# Nanobody design against a Paenibacillus DUF3888 domain-containing protein

Target, the DUF3888 protein: MIRKTIAIIFFGLLLLTPTTSAAPSEENEYSEALLTSLNPAIQNALAGYYGKPILYTEPKILMIERLHKGHLSFNVTVQVKTSVGLHNSRFGKETMTIIVTHDSQFVQKFHHEDQK

Starting nanobody, numbered sequentially along the chain: QVQLQESGGGLVQPGGSLRLSCAASGDTSNIVAMGWYRQAPGHQRELVAVKYKGFPPYYTESVKGRFTISRDNARKMVYLQMNSLKPEDTAVYYCNADKRPPGSSGRELYFYWGQGTQVTVSS

Predicted structure:
């Protein structure tokens, strides 16, 4: 098995990349805790779009971006699924941006896509 | 780009009244809703009242019958009349405006926020 220099380089580079660890359950728990804490902002975004409270399912975080270097201010992109209309027959995929700071969370942007 | 400026907050006794005002300036075209949110220390920002174009106002349950939202489109103003105030109404109140950009087929909404005005109801 001769990939010595190349294999060592690939193997070494892979071993030097920072990501072989962290139990997936910890990252899943962080995401779930964040999503749980964002429920009021998600509800505000849905109410802002639909004009009334709407149930949602399958919340997930698509992106987290720090807004300013050195500040605890983040733009969190969240996606949820909805069903509305007569007999809950219209399905939506709802994408929103939520600004998260030390003491507040507020929705900034919302985008609706029809699903089915 | 919409700028929102709240006013009318202050200190009031339980059972008293306050009227909050919010002035919208800048590009106020395509505003489809205006409303009020509040945030008490240690709590998340919550919806208080919102008025959507073409619909009756919505109020959160804890303020129904006590608070009234109204708009003056000519002056680009929204108001929140707050009656029978309670200590639990103490919060920073934020004005909000929602714009639906043209060409989005109604699928996008942009949210604009004021800086907030303090309402304190002392017991």
């Amino acid at each position: 098995m001769i990939r010595k220099t190349i294999a060592i380089i690939f193997f070494g580079l892979l071993l030097l990349t920072p990501t072989t660890s962290a139990a997936p359950s910890e990252e899943n728990e962080y995401s779930e805790a964040l999503l749980t804490s964002l429920n009021p902002a998600i509800q505000n975004a849905l109410a802002g779009y639909y004009g009334k409270p709407i149930l949602y399912t399958e919340p997930k975080i698509l992106m987290i971006e720090r807004l300013h270097k050195g500040h605890l201010s983040f733009n969190v992109t969240v996606q949820v699924k909805t069903s509305v209309g007569l007999h809950n027959s219209r399905f939506g995929k709802e994408t929103m941006t939520i600004i998260v700071t030390h003491d507040s969370q507020f929705v900034q942007k919302f985008h609706h896509e029809d699903q089915k | 780009q919409v700028q929102l400026q709240e006013s009318g907050g202050g200190l009031v006794q339980p059972g008293g009244s306050l009227r909050l005002s919010c002035a919208a300036s800048g590009d106020t075209s395509n505003i489809v809703a205006m409303g009020w949110y509040r945030q008490a220390p240690g709590h998340q920002r919550e919806l208080v009242a919102v008025k959507y174009k073409g619909f009756p106002p919505y109020y959160t349950e804890s303020v129904k019958g006590r608070f009234t939202i109204s708009r003056d489109n000519a002056r680009k103003m929204v108001y929140l009349q707050m009656n029978s105030l309670k200590p639990e109404d103490t919060a920073v109140y934020y004005c909000n405006a929602d714009k639906r950009p043209p060409g989005s087929s109604g699928r996008e909404l942009y949210f604009y926020w004021g800086q907030g005005t303090q309402v304190t109801v002392s017991s």

All structures and effects on binding described here were computed, not measured.

## CDR3 positions 107 and 109

The first step was R107F. The binder's Arg107 lay against target His112, shared a backbone hydrogen bond with it and formed a salt bridge with target Asp114. The mutation was predicted to impair binding. No reliable pose emerged, and a bulky ring may have suited this spot poorly.

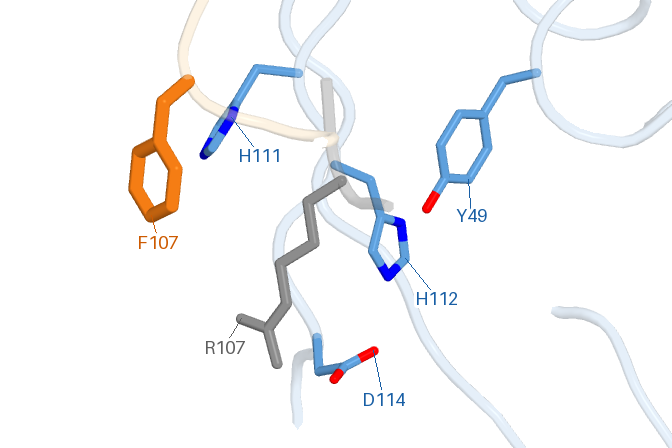
R107F overlaid on the earlier pose near target His112 and Asp114, with the old side chain gray, the new one orange and target residues blue. In every panel, a dashed line is a polar contact in that particular model; the text goes by what most predictions agree on, which may be fewer bonds.

L109Y, also made on the starting design, replaced a leucine that touched target Gly48 and Tyr49 and paired with the backbone of target Phe110. The predicted effect was negative. The binder's placement became uncertain, perhaps because tyrosine fitted the site less well.

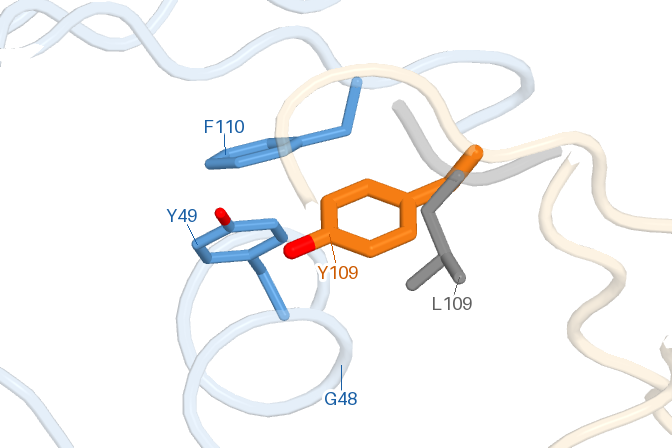
L109Y overlaid on the earlier pose beside target Gly48, Tyr49 and Phe110.

## CDR2 and the CDR3 strand

The binder's Tyr52 hydrogen-bonded to the backbone of target Ala47 and Gly48 and rested on target Gly48 and Gly51. Y52W was computed to be favorable and became the current lead. Trp52 kept only the contact with target Gly51, so the contacts did not explain the gain.

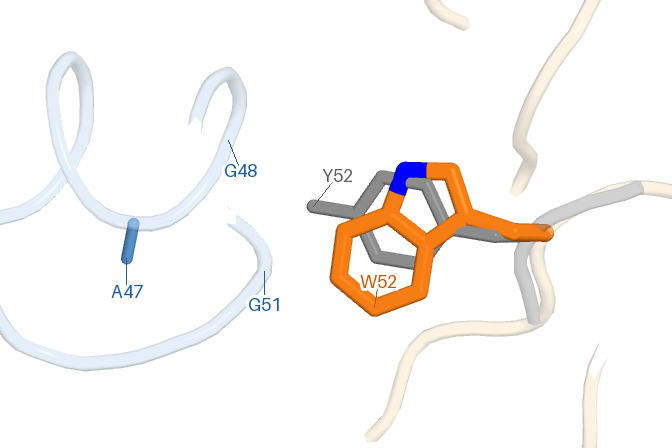
Y52W near target Ala47, Gly48 and Gly51, with the old binder overlaid on the new pose.

L109Y was then tried on this background, where the leucine touched target Tyr49 and still paired with target Phe110. It was predicted to impair binding severely. Again the complex could not be modelled with confidence, consistent with a poor fit for the larger ring.

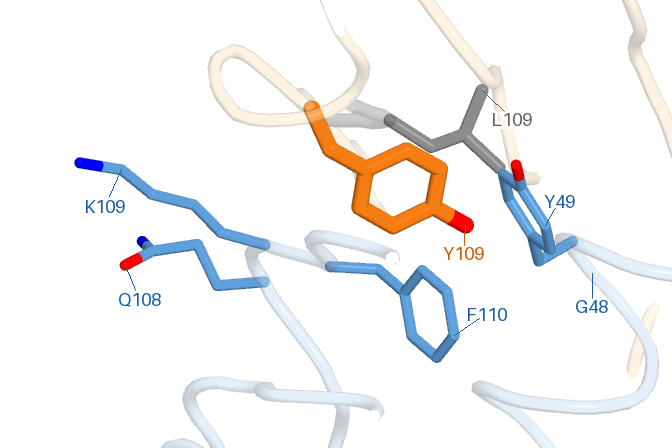
L109Y overlaid on the earlier pose among target Gly48, Tyr49 and Phe110.

The next step was V50T+R107G. The binder's Val50 had no steady target contact, while its Arg107 held the backbone bond to target His112 and the salt bridge to target Asp114. The predicted effect was positive, and the pair joined the current lead. Thr50 reached target Gly51, and Gly107 kept the backbone bond. Elsewhere in the binder, Trp52 gained a hydrogen bond to the target's Gly48 backbone, and Glu108 lost one to target His111. Neither mutation could be credited alone, but the salt bridge appeared dispensable.

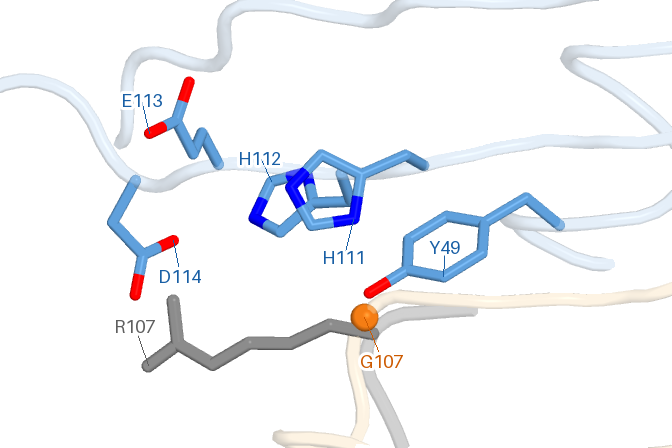
R107G beside target His111, His112 and Asp114.

Y58I removed a CDR2 ring that lay across target Gly51, Lys52 and Pro53. It was computed to be strongly unfavorable, leaving no dependable pose. Aromatic faces stack well on proline, and branched isoleucine probably could not supply that flat surface.

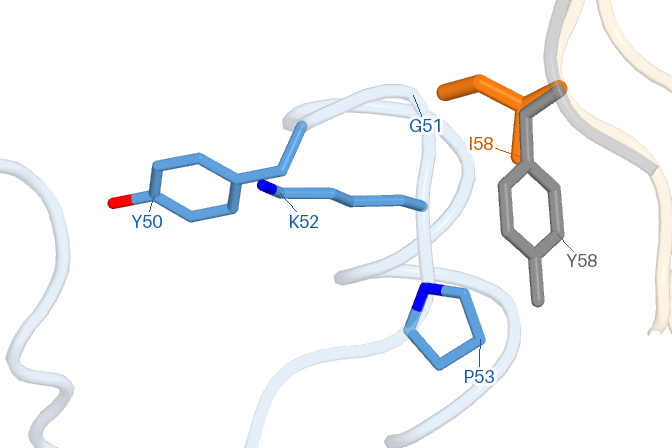
Y58I overlaid on the earlier pose at target Gly51, Lys52 and Pro53.

The binder's Glu108 still leaned on target His111 when E108A shortened it. The predicted effect was strongly negative. No trustworthy complex was obtained, suggesting that the side chain's reach or charge mattered even without its hydrogen bond.

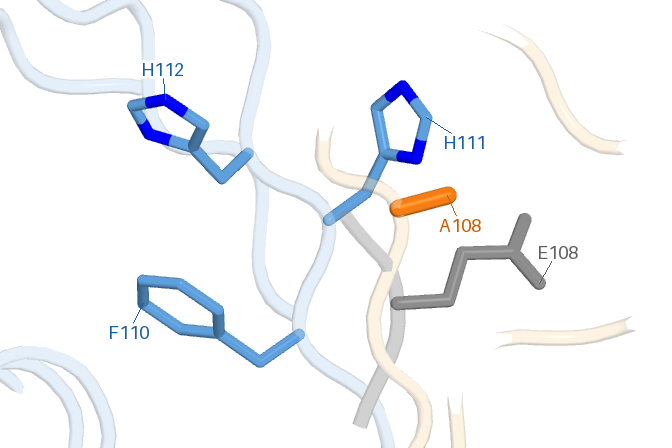
E108A next to target Phe110, His111 and His112.

F111L altered a binder residue that bridged the target's helix (Ala45, Gly48) and strand (Val107, Gln108, Phe110), while pairing with the backbone of target Gln108. This was predicted to impair binding greatly, and the pose was unresolved. Leucine, though hydrophobic, probably could not cover both surfaces as the ring did.

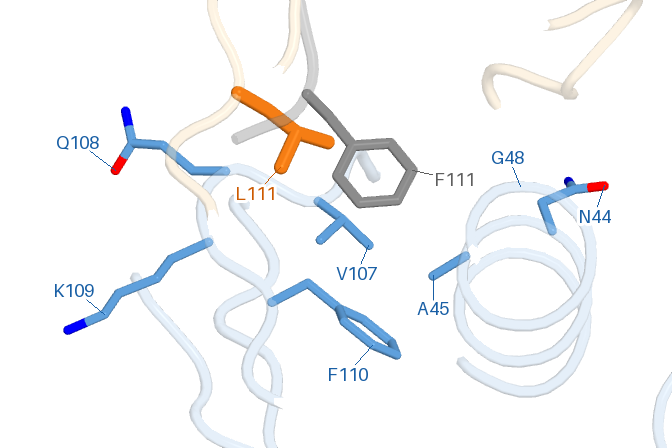
F111L among target Ala45, Gly48, Val107, Gln108 and Phe110.

## Around target Gly48 and Tyr49

In T50S+D98Y, the binder's Thr50 had been resting on target Gly51, while its CDR3 Asp98 only grazed target Gly48. The combination was computed to be highly unfavorable. Ser50 nearly lost contact with target Gly51, and Tyr98 pressed against target Gly48. The missing methyl group, the added bulk or both could have been responsible.

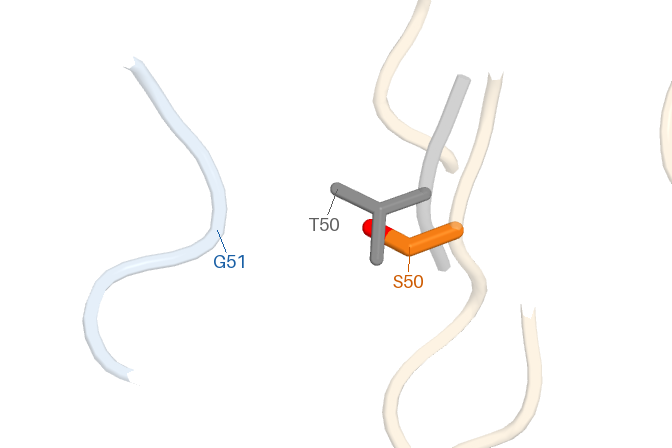
T50S beside target Gly51.

D98T changed only the aspartate that skimmed target Gly48. Its predicted effect was strongly negative, with no convincing pose. Removing the charge was not enough in itself, and threonine's branched shape may have been awkward here.

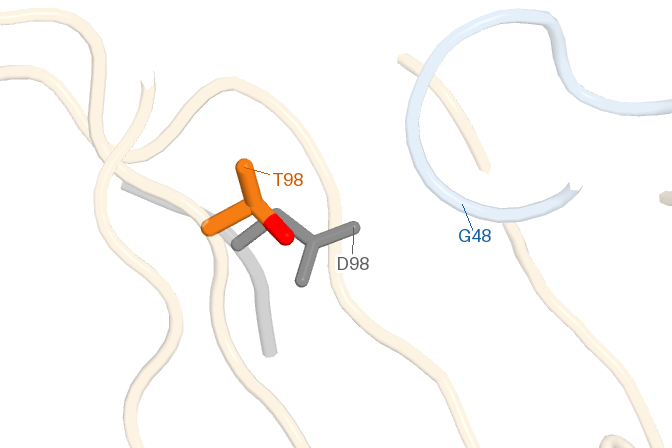
D98T near target Gly48.

L109V trimmed the binder side chain lying on target Tyr49, at the residue paired with target Phe110. It was predicted to impair binding. Both contacts survived; binder Gln44 even gained contact with target Gln105, and binder Glu108 a salt bridge to target Lys109. These changes did not account for the loss, though the shorter valine may have filled the site less completely.

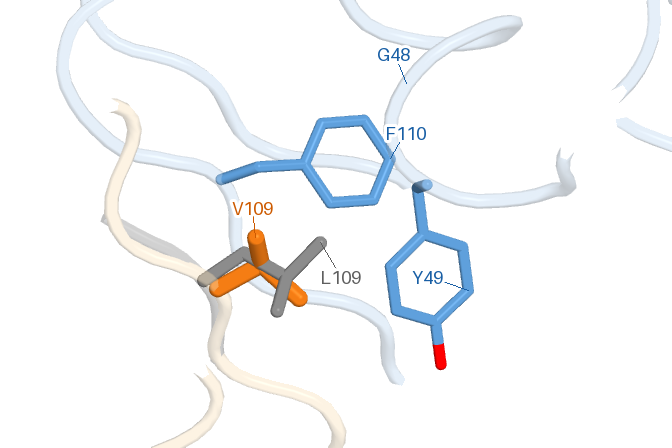
L109V beside target Gly48, Tyr49 and Phe110.

F111N put a small amide in place of the binder ring spanning target Ala45, Gly48, Val107, Gln108 and Phe110. The step was computed to be very unfavorable. The binder could not be placed reliably, as might be expected when a polar group replaces a broad nonpolar contact.

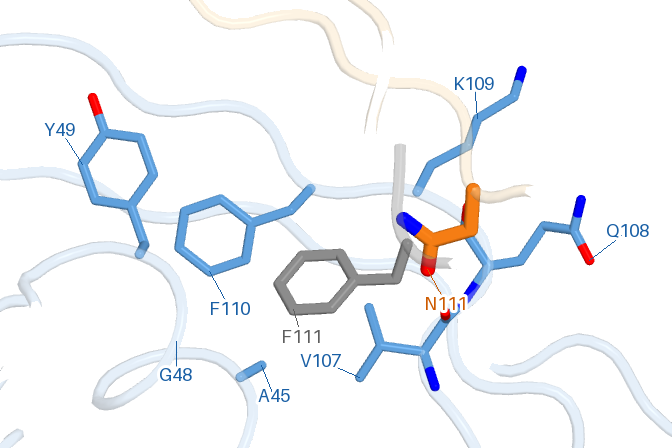
F111N among target Ala45, Gly48, Val107 and Phe110.

The binder's Trp52 now touched target Tyr49 and hydrogen-bonded to the backbone of target Gly48. W52R was predicted to improve binding and entered the current lead. Arg52 bonded to the backbone of target Tyr49 and Tyr50. Binder Gln44 gained contact with target Gln105, while binder Thr50 and Phe111 lost theirs with target Gly51 and Phe110, respectively. The target's helix ends here, and its exposed carbonyls plausibly suited a positively charged hydrogen-bond donor.

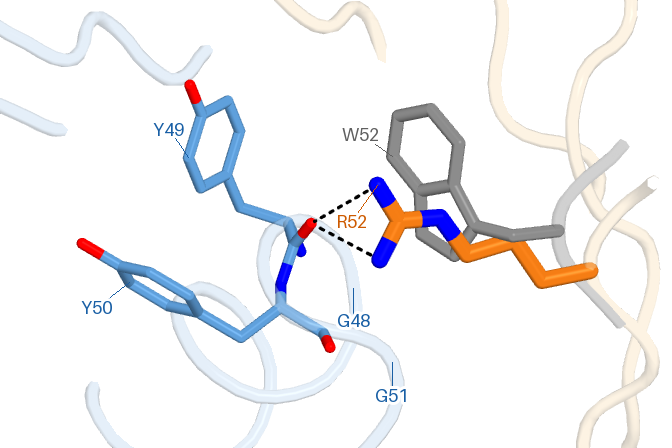
W52R at target Gly48, Tyr49, Tyr50 and Gly51.

## CDR3 along the target strand

F111V shrank the binder residue that covered target Ala45, Gly48, Val107 and Gln108. The predicted effect was negative. Val111 kept the strand contacts and backbone pairing but lost the helix. The binder's Tyr37, Leu47 and Tyr58 made new contacts with target Asn44, Ala47 and Gly51, respectively, apparently without making up for the ring. Valine's preference for strands might explain why a pose survived here, unlike with leucine or asparagine.

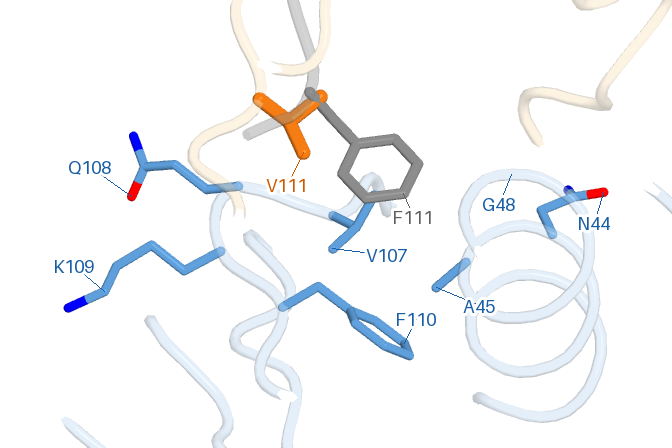
F111V among target Ala45, Gly48, Val107 and Gln108.

Before L109P, the binder's leucine touched target Gly48 and Tyr49 and paired with target Phe110. The mutation was computed to be severely unfavorable and gave no credible pose. Proline lacks a backbone NH and distorts strands, so it likely disrupted the pairing.

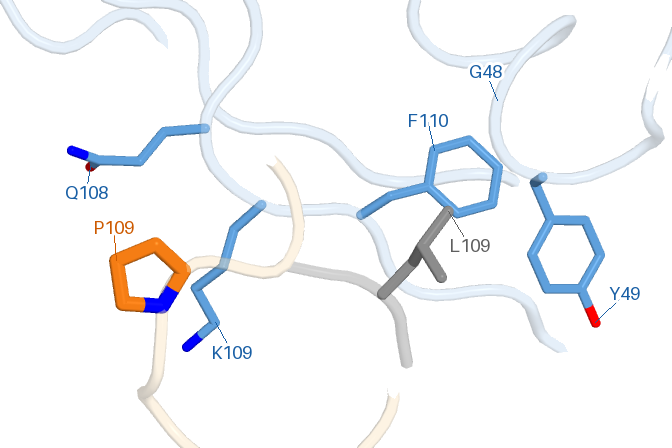
L109P overlaid on the earlier pose near target Gly48, Tyr49 and Phe110.

G107Y+F111V changed both the binder glycine bonded to the backbone of target His112 and the ring bridging the target's helix and strand. Together they were predicted to impair binding sharply. Val111 reproduced the contact changes of F111V alone. Tyr107 kept the backbone bond, lay on target His112 and hydrogen-bonded to target Asp114. Since the loss exceeded that of F111V, the tyrosine probably added a cost despite its extra contacts, echoing R107F.

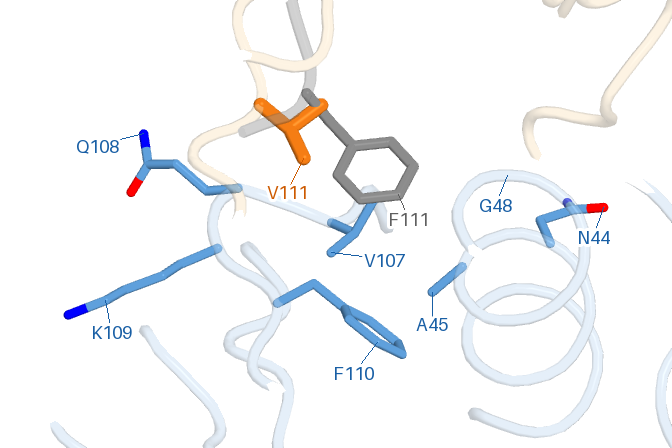
F111V in the double mutant, near target Ala45, Gly48, Val107 and Gln108.

## The end of the target helix and the following loop

Y58F took the hydroxyl off the binder ring resting on target Lys52 and Pro53. This was computed to be unfavorable. Phe58 touched the same residues, so the contacts offered no explanation.

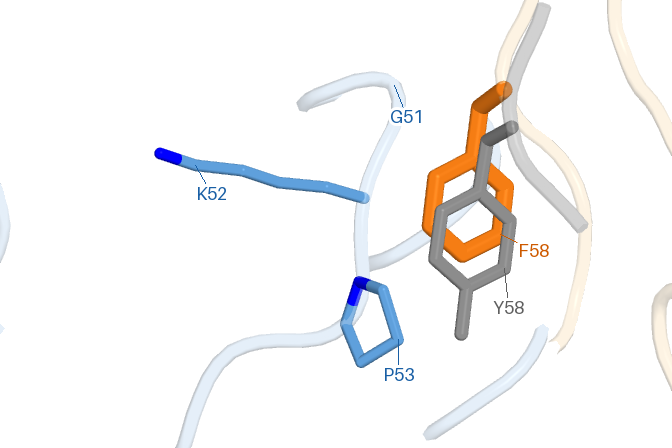
Y58F beside target Gly51, Lys52 and Pro53.

D98N turned the binder's carboxylate, which just brushed target Gly48, into an amide. The predicted effect was strongly positive, and the variant became the current lead. Asn98 hydrogen-bonded to the backbone of target Gly48, while binder Thr50 regained target Gly51 and binder Arg52 settled against target Tyr50. Asparagine can donate a hydrogen bond to a carbonyl that aspartate would repel, and its similar shape probably placed that donor where threonine could not.

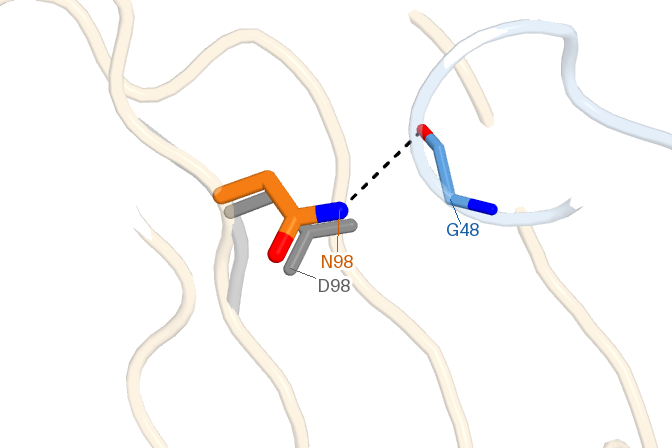
D98N next to target Gly48.

Y58F was repeated with Asn98 present, the binder's tyrosine again lying on target Lys52 and Pro53. Predicted binding was essentially unchanged, and the current lead kept Tyr58. Both contacts persisted, suggesting that the ring mattered more than the hydroxyl, whose value depended on the background.

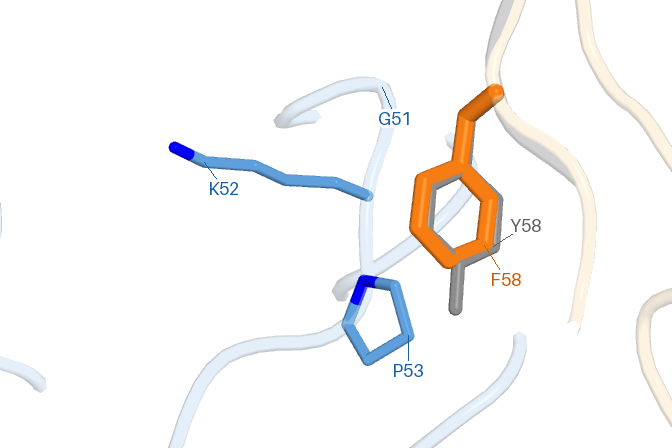
Y58F on the Asn98 background, beside target Gly51, Lys52 and Pro53.

## What the target wants from a binder

The best design carried V50T+Y52R+D98N+R107G. It had a confidently modelled interface and was predicted to bind far better than the start.

Final nanobody: QVQLQESGGGLVQPGGSLRLSCAASGDTSNIVAMGWYRQAPGHQRELVATKRKGFPPYYTESVKGRFTISRDNARKMVYLQMNSLKPEDTAVYYCNANKRPPGSSGGELYFYWGQGTQVTVSS

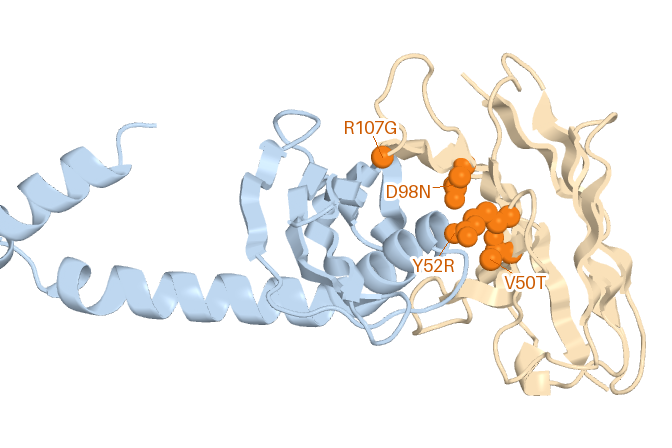
The final complex, with the target pale blue, the binder pale orange and side chains that differ from the start as orange spheres.

The predictions favored hydrogen-bond donors aimed at the backbone where the target's helix ends: binder Asn98 for target Gly48, and binder Arg52 for target Tyr49 and Tyr50. Nearby, they favored an aromatic ring at binder position 58 over target Lys52 and Pro53.

They also favored an intact CDR3 strand, with binder residues 107, 109 and 111 pairing with target His112, Phe110 and Gln108. Its preferred side chains were Phe111 to bridge helix and strand, Leu109 against target Tyr49, and Glu108 against target His111. Binder Gly107 and Thr50 were favored as a pair but never separated. The framework's Tyr37, Gln39, Gln44, Arg45 and Trp113 completed the interface, though none was varied.

In the binder, the predictions argued against aromatics at 107, alanine at 108, tyrosine, valine or proline at 109, smaller residues at 111, isoleucine at 58, and threonine or the original acid at 98. Extra contacts alone did not guarantee better predicted binding.